# Mutations at the interface between a minibinder and a DNA methylase

The starting design is a 73-residue minibinder that sets one strand and two helices against its target, a DNA methylase.

Target sequence: MSSGKGMGGHQSHASRTTTWLTPPAILRALGDFDLDPCGYPGWPTATRMICLPDDGLAADWAGRVWLNPPYGLAQWAWLAKLAAHGHGTALIFARTETRGFVNEVWGKADALFFLHGRIHFHRPGGERAQANAGAPSVLVAYGPQDVAVLAECSLAGTFIQLNRARRAAA

Starting design: KKKKKTTVFSIDIDDEQVEKFAKKIRKVFKKYRKKFEDDEDEGEDDDEEYEKYEAQLMKEIEKVAEELEKEIQ

The predicted pose of the binder on its target:
Amino acid sequence: MSSGKGMGGHQSHASRTTTWLTPPAILRALGDFDLDPCGYPGWPTATRMICLPDDGLAADWAGRVWLNPPYGLAQWAWLAKLAAHGHGTALIFARTETRGFVNEVWGKADALFFLHGRIHFHRPGGERAQANAGAPSVLVAYGPQDVAVLAECSLAGTFIQLNRARRAAA
Amino acid sequence: KKKKKTTVFSIDIDDEQVEKFAKKIRKVFKKYRKKFEDDEDEGEDDDEEYEKYEAQLMKEIEKVAEELEKEIQ
Repeated sequence: MSSGKGMGGHQSHASRTTTWLTPPAILRALGDFDLDPCGYPGWPTATRMICLPDDGLAADWAGRVWLNPPYGLAQWAWLAKLAAHGHGTALIFARTETRGFVNEVWGKADALFFLHGRIHFHRPGGERAQANAGAPSVLVAYGPQDVAVLAECSLAGTFIQLNRARRAAA
Repeated sequence: KKKKKTTVFSIDIDDEQVEKFAKKIRKVFKKYRKKFEDDEDEGEDDDEEYEKYEAQLMKEIEKVAEELEKEIQ
């Protein structure tokens, strides 16, 4: 019965679309965001929200981006776009050994913030979900403003700044 | 200043250091992987066991970050 709870993504019972809404306390600690390209109607996270059926991954991004991407392999395309955009913060599970995490986070991010404690996402009706998969959650910052916000925020966790000499075009 | 915040690390990193960091972190997560997968799904003590293992995991991650911070700087 470890499906959906293992580090490394062994199993997932969330094969259908499962919507896990960003905890408001996390957003309050990180300040205002201009765009949530993967938003949910009625759960405000940013000034501009792109929600299905519009495709936030295909859209142009501007301003400070908040990203709570779809769980699973699809998330890495979203993080790749956030990294290229260079101004924003993502909330994902700390599956730090996966190829996607190595490529898009260890290889591109400017800071990580490993959150202490289990994160209780919300369901679309506003009630708190049951405890999530067993991996810790991590905030991932791209760009200097988002790094500074994580360094100064009131959340409990471990902050790691990644200073890159050669960040620009490959 | 009364607020005690999270431990902070600053690491100068390039492609080689990314791989080194990833390998070290992978070993840390491998050590705890089974505990997260087996114990967190069951029992009345799930949250307490999770928090205990998480605390140990975070200490190990912080140790790796500290070592890399010193090696580069």

All structures and effects on binding described here are computational judgements of a predicted interface, not measurements.

The binder's strand, T7 to I13, pairs through backbone hydrogen bonds with target F159, Q161 and N163. In the binder's first helix, V18, F21, A22 and I25 gather around target W106, while F29 rests on target A94 and T96. The second helix lays M58 and I61 against target F114, and its D47 forms a salt bridge with target R118. This design is the initial running best, and all mutations are in the binder.

## R33K

R33, in the first helix, has no stable contact with the target. The predicted effect of R33K is that binding gets neither stronger nor weaker. The lysine forms a salt bridge with target E97, which may be worth little if water competes for both charges. The mutation is not kept.

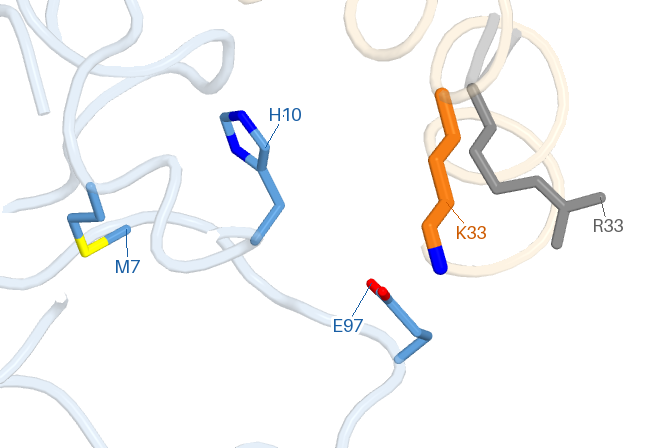
R33K near target M7, H10 and E97, with the old side chain in gray, the new one in orange and target residues in blue. Only one of the repeated predictions is pictured each time, with dashes for its possible hydrogen bonds; the description keeps to bonds found in a majority of the models.

## T6F

T6, just before the strand, lies against target F113 and G157 and hydrogen-bonds to the latter's backbone. Predicted binding with T6F holds. The ring also reaches target A151 and F159, but the hydrogen bond to G157 disappears, so gain and loss may cancel. T6 stays.

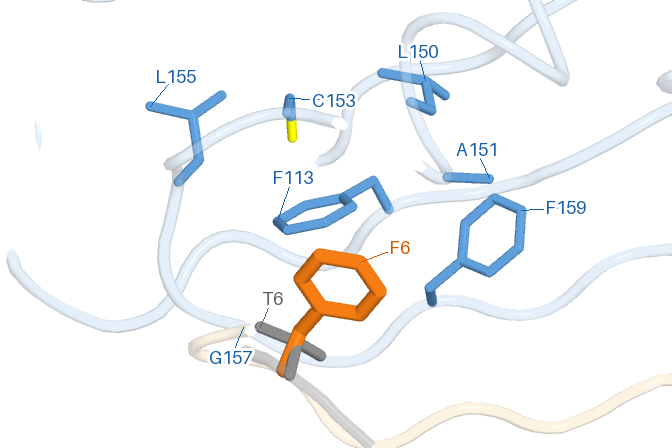
T6F among target F113, A151, G157 and F159.

## V8R and F9Y

On the strand, V8 touches target F159, while F9 covers target T158 and I160 and takes part in the backbone pairing. In this variant, modelled recognition of the target is about equal to that of the running best. The binder shifts, and R8 hydrogen-bonds to the backbone of target A151 while still touching F159. Y9 keeps the pairing but leaves target I160. Both side chains seem able to supply much of the original packing. Neither is kept.

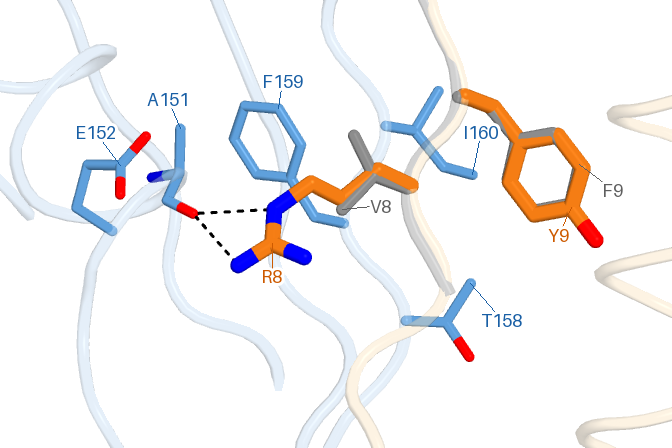
V8R and F9Y with target A151, T158, F159 and I160.

## E40R, D41R, Y50F and E62K

E40 and D41 have no steady partners, Y50 leans on target R118, and E62 touches and hydrogen-bonds to target T158. The expected effect of the four mutations is little change in binding. In a shifted pose, R40 meets target Y71, R41 grazes target N132, and F50 spreads over target G117, R118, A135 and P136. K62 loses contact, which could offset gains elsewhere. The set is dropped.

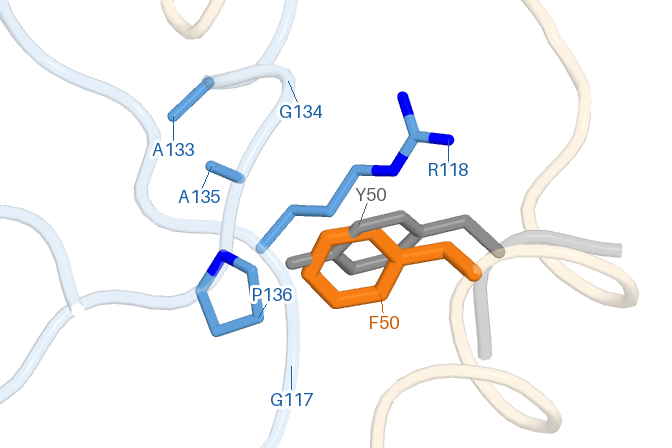
Y50F beside target G117, R118, A135 and P136.

## S10H

S10, midway along the strand, hydrogen-bonds to target N163. Computed binding with S10H stays level. The histidine exchanges that bond for packing against target Q161, apparently an even trade. The starting design remains the running best.

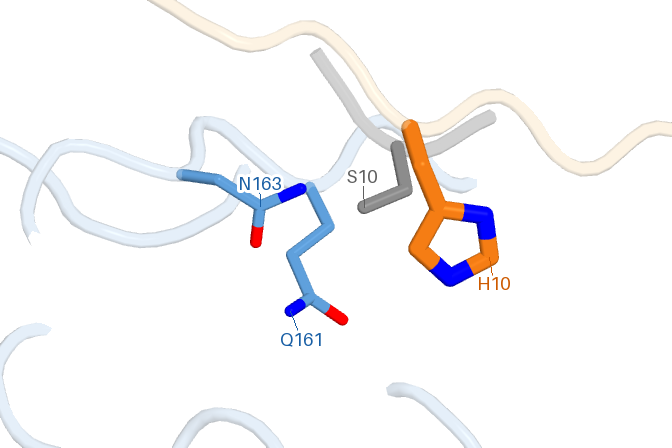
S10H with target Q161 and N163.

## V8R, S10A, E40D and E54R

V8 contacts target F159, S10 bonds to target N163, and E40 has no regular partner. E54, in the second helix, sits against target H116 and G117, bonding to the latter's backbone. Predicted recognition in this variant roughly matches the running best. The pose moves, R8 again bonds to target A151, and R54 bonds to the backbone of target L115 and H116. A10 only brushes target Q161, and D40 stays free. Arginine suits exposed backbone carbonyls, but the lost hydrogen bonds may balance the new ones. None of these mutations is retained.

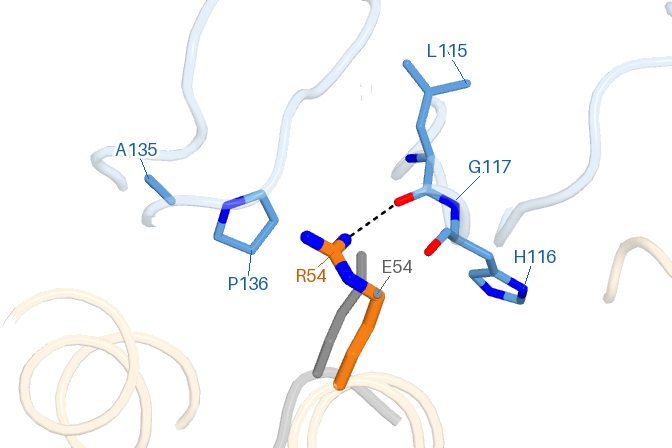
E54R near target L115, H116, G117 and P136.

## V8R and E37Q

V8 rests on target F159, and E37, late in the first helix, makes no lasting contact. The predicted effect of the pair is that binding gets stronger. R8 bonds to the backbone of target A151, and Q37 settles against target G134 with a backbone-to-backbone hydrogen bond. As the binder shifts, its D39 meets target F93, and its E42 and D45 form salt bridges with target R123 and R118, respectively.

Earlier variants containing V8R bring no gain, which suggests that removing a charge from this very acidic stretch helps it settle, but neither mutation is tested alone. Both enter the running best.

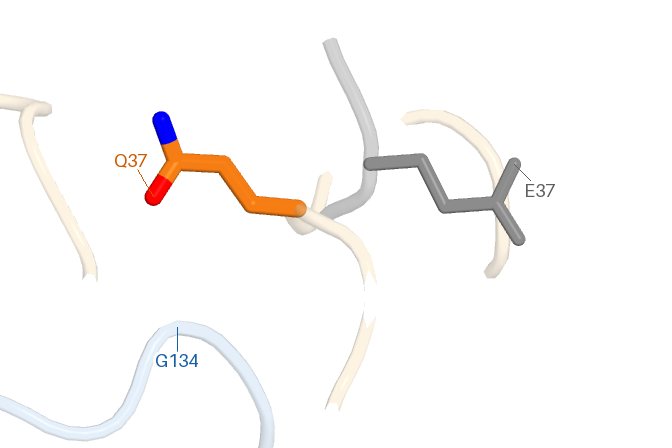
E37Q beside target G134, with the old binder laid onto the new pose.

## K3F

K3, in the N-terminal loop, has no consistent target partner. Modelled binding with K3F is essentially unchanged. The phenylalanine finds no partner either, the likely reason it matters little despite some rearranged contacts along the first helix. This variant is set aside.

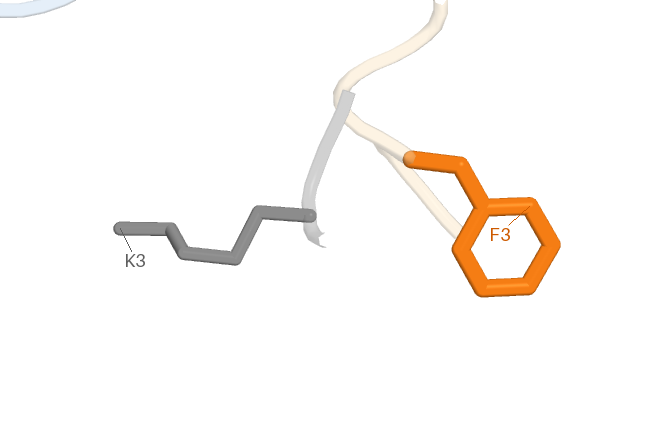
K3F, with the old binder laid onto the new pose and no target residue close enough to draw.

## F21N and D39Y

F21 lies against target W106, I160 and L162. D39 touches target F93 and R95, forming a salt bridge with the arginine. In this variant, computed recognition is on a par with the running best. N21 loses its hold on the target, Y39 moves to target R118, and binder Q37 loses its bond to target G134. The contacts do not explain why these losses cost so little. Neither mutation is kept.

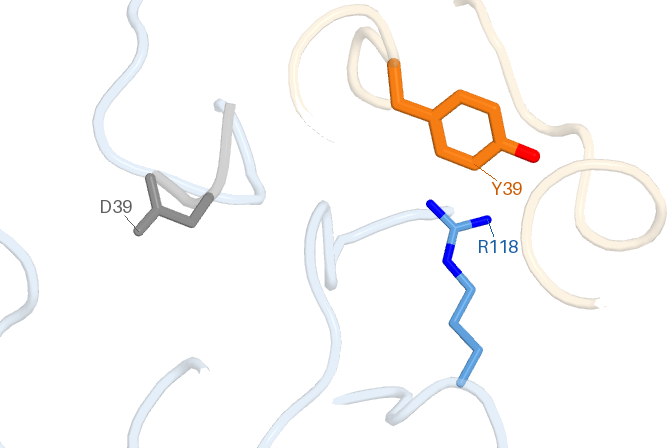
D39Y and target R118, with the old binder superimposed on the new pose.

## I11L

I11 pairs with target Q161 and N163 through its backbone. The expected effect of I11L is stronger binding. Leucine preserves the pairing and adds packing against target I160. Because it branches farther from the backbone than isoleucine, it probably places its nonpolar bulk better for this surface. I11L is carried forward.

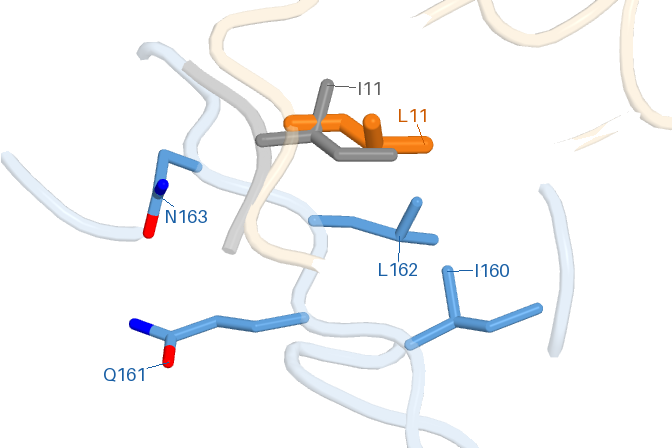
I11L alongside target I160, Q161, L162 and N163.

## F9Q and D38M

F9 covers target T158 and I160, whereas D38 only skims target G9, R95 and G134. Predicted binding with these mutations worsens greatly. Q9 keeps the backbone pairing but loses the packing, and M38 has no stable contact. The pose shifts, breaking the bonds from binder T6 to target G157 and from binder Q37 to target G134. Removing an aromatic ring from a largely nonpolar surface is the more plausible cause, although D38M may contribute. Both are discarded.

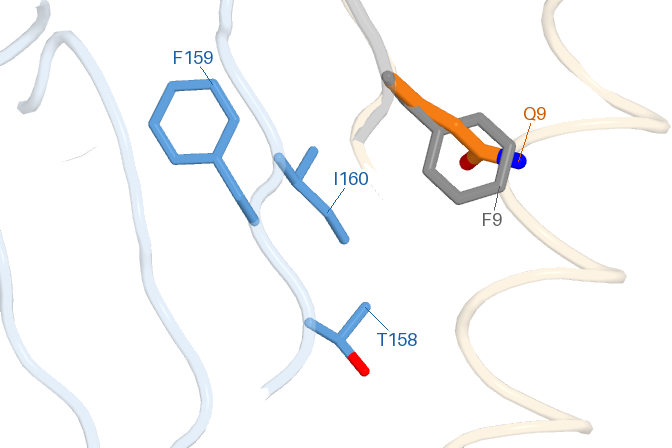
F9Q opposite target T158, F159 and I160.

## K3F, S10V, D39F and E44K

The loop residues K3 and E44 lack steady contacts, S10 bonds to target N163, and D39 now touches target G6. In this variant, predicted recognition is improved over the running best. V10 lies against target Q161, F39 covers target G134, and the backbone of K44 bonds to target R118, while F3 stays free. Binder E40 gains a salt bridge with target R95, and binder Q37 gives up its backbone bond.

Valine favors strands, and glycine leaves room for a ring to approach, so either change could help, but the contributions cannot be separated. All four mutations join the running best.

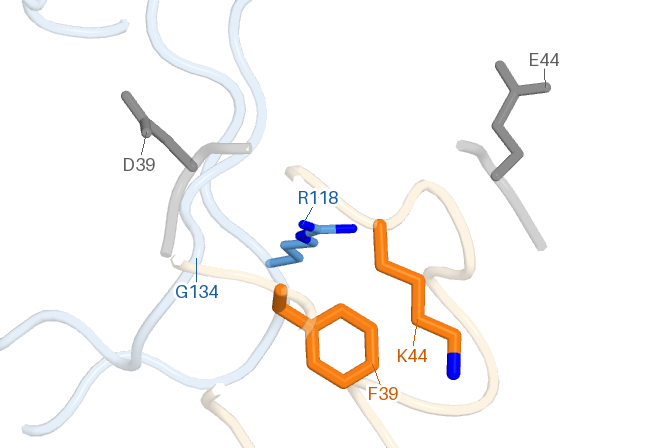
D39F and E44K near target R118 and G134, with the old binder laid onto the new pose.

## D12P and E51T

D12, on the strand, hydrogen-bonds to target N163, and E51, in the second helix, lightly contacts target G117 and R118. The computed effect of the pair is that binding gets weaker. P12 hardly reaches target N163, and T51 makes no steady contact. Neighboring binder I13 loses its packing with target L162 and its backbone bond to target A165. Proline's constrained backbone probably distorts the end of the strand, though a role for E51T is not excluded. The pair is rejected.

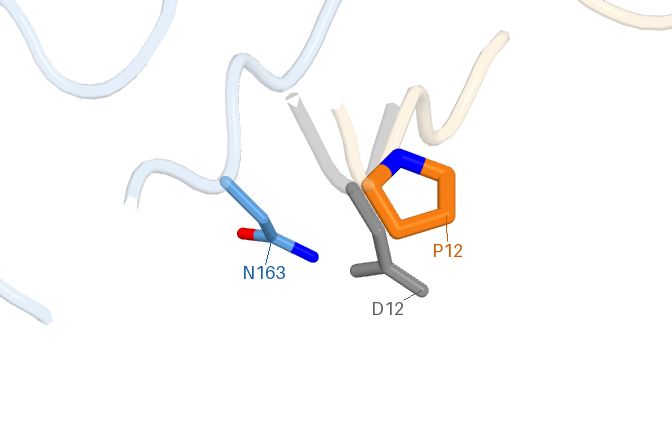
D12P next to target N163.

## D12N and I13L

D12 bonds to target N163, while I13 touches target L162 and pairs with target N163 and A165. Binding with D12N and I13L is predicted to hold. These hydrogen bonds all survive, although L13 no longer touches target L162. This suggests that strand geometry matters more here than the charge or the exact side-chain shape. The running best is unchanged.

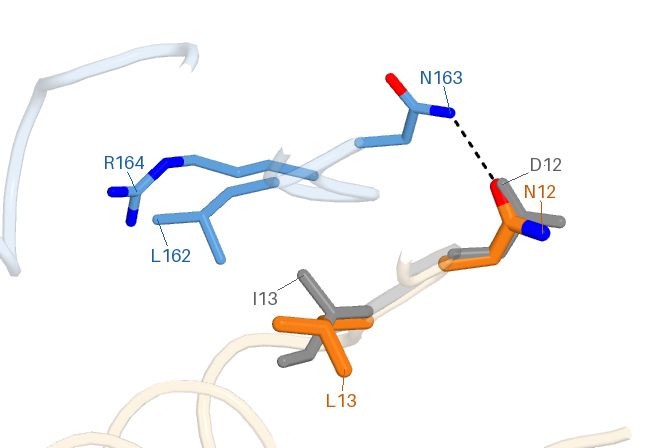
D12N and I13L with target L162, N163 and R164.

## E54S

E54 sits on target H116 and G117 and bonds to the G117 backbone. In the E54S variant, modelled recognition is comparable to the running best. Serine keeps the hydrogen bond without the packing. Binder F29, Y50 and M58 gain contacts while binder E62 leaves target T158, a redistribution that seems to even out. E54 stays.

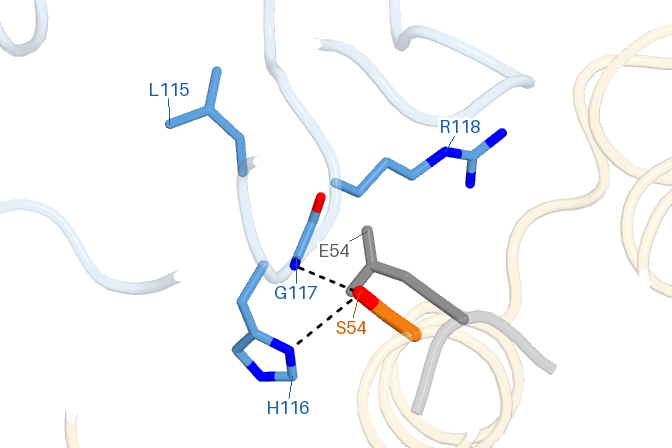
E54S beside target L115, H116, G117 and R118.

## T7K

T7 pairs with the backbone of target G157 and F159. The expected effect of T7K is binding that is neither stronger nor weaker. Lysine makes the same bonds, presumably because they depend only on the main chain. T7 is retained.

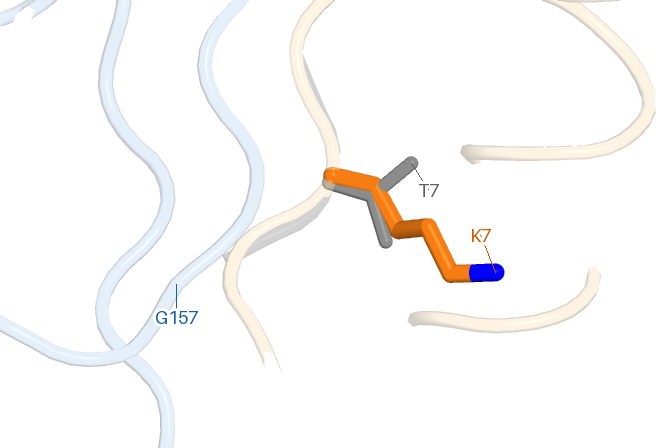
T7K near target G157.

## F9Y

In the running best, F9 rests on target T158 and pairs with target F159 and Q161. Computed binding with F9Y holds steady. Tyrosine reproduces these contacts, consistent with a site that accepts either ring and gains nothing from a hydroxyl. F9 is retained.

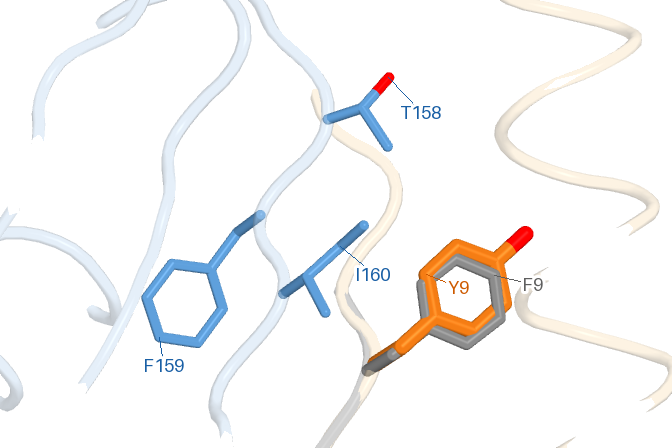
F9Y opposite target T158, F159 and I160.

## The final design and what the target favors

The overall best design carries K3F, V8R, S10V, I11L, E37Q, D39F and E44K. It is predicted to bind far better than the starting design, and its interface is modelled with confidence.

Final design: KKFKKTTRFVLDIDDEQVEKFAKKIRKVFKKYRKKFQDFEDEGKDDDEEYEKYEAQLMKEIEKVAEELEKEIQ

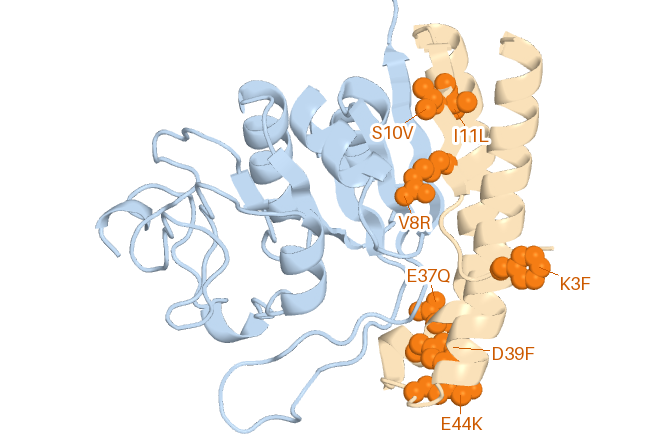
The final complex, with the target in pale blue, the binder in pale orange and side chains that differ from the start as orange spheres.

The predictions favor a regular binder strand whose positions 7, 9, 11 and 13 pair with the target backbone from G157 to A165. Leucine at position 11, against target I160, is the only gain traced to a single mutation. Position 9 appears to need an aromatic ring, either phenylalanine or tyrosine. Arginine at 8 and valine at 10 belong to improved combinations, while position 7 accepts lysine and position 12 accepts asparagine.

The helices supply nonpolar cover, with binder F21, A22 and I25 around target W106, and binder F29, M58 and I61 around target F114. Most of these positions are untested, and a variant lacking F21 shows no clear predicted cost. Near the end of the first helix, the predictions favor a less acidic segment with Q37, F39 and K44, although each arrives with other mutations. Binder E40 and D47 remain acidic and pair with target R95 and R118.

The changes to avoid, each inferred from a double mutant, are a flexible polar residue in place of the ring at position 9 and proline at position 12. An added salt bridge or a broader contact often leaves predicted binding unchanged. Overall, the predictions favor keeping the strand pairing intact and fitting nonpolar side chains closely against target T158 and I160.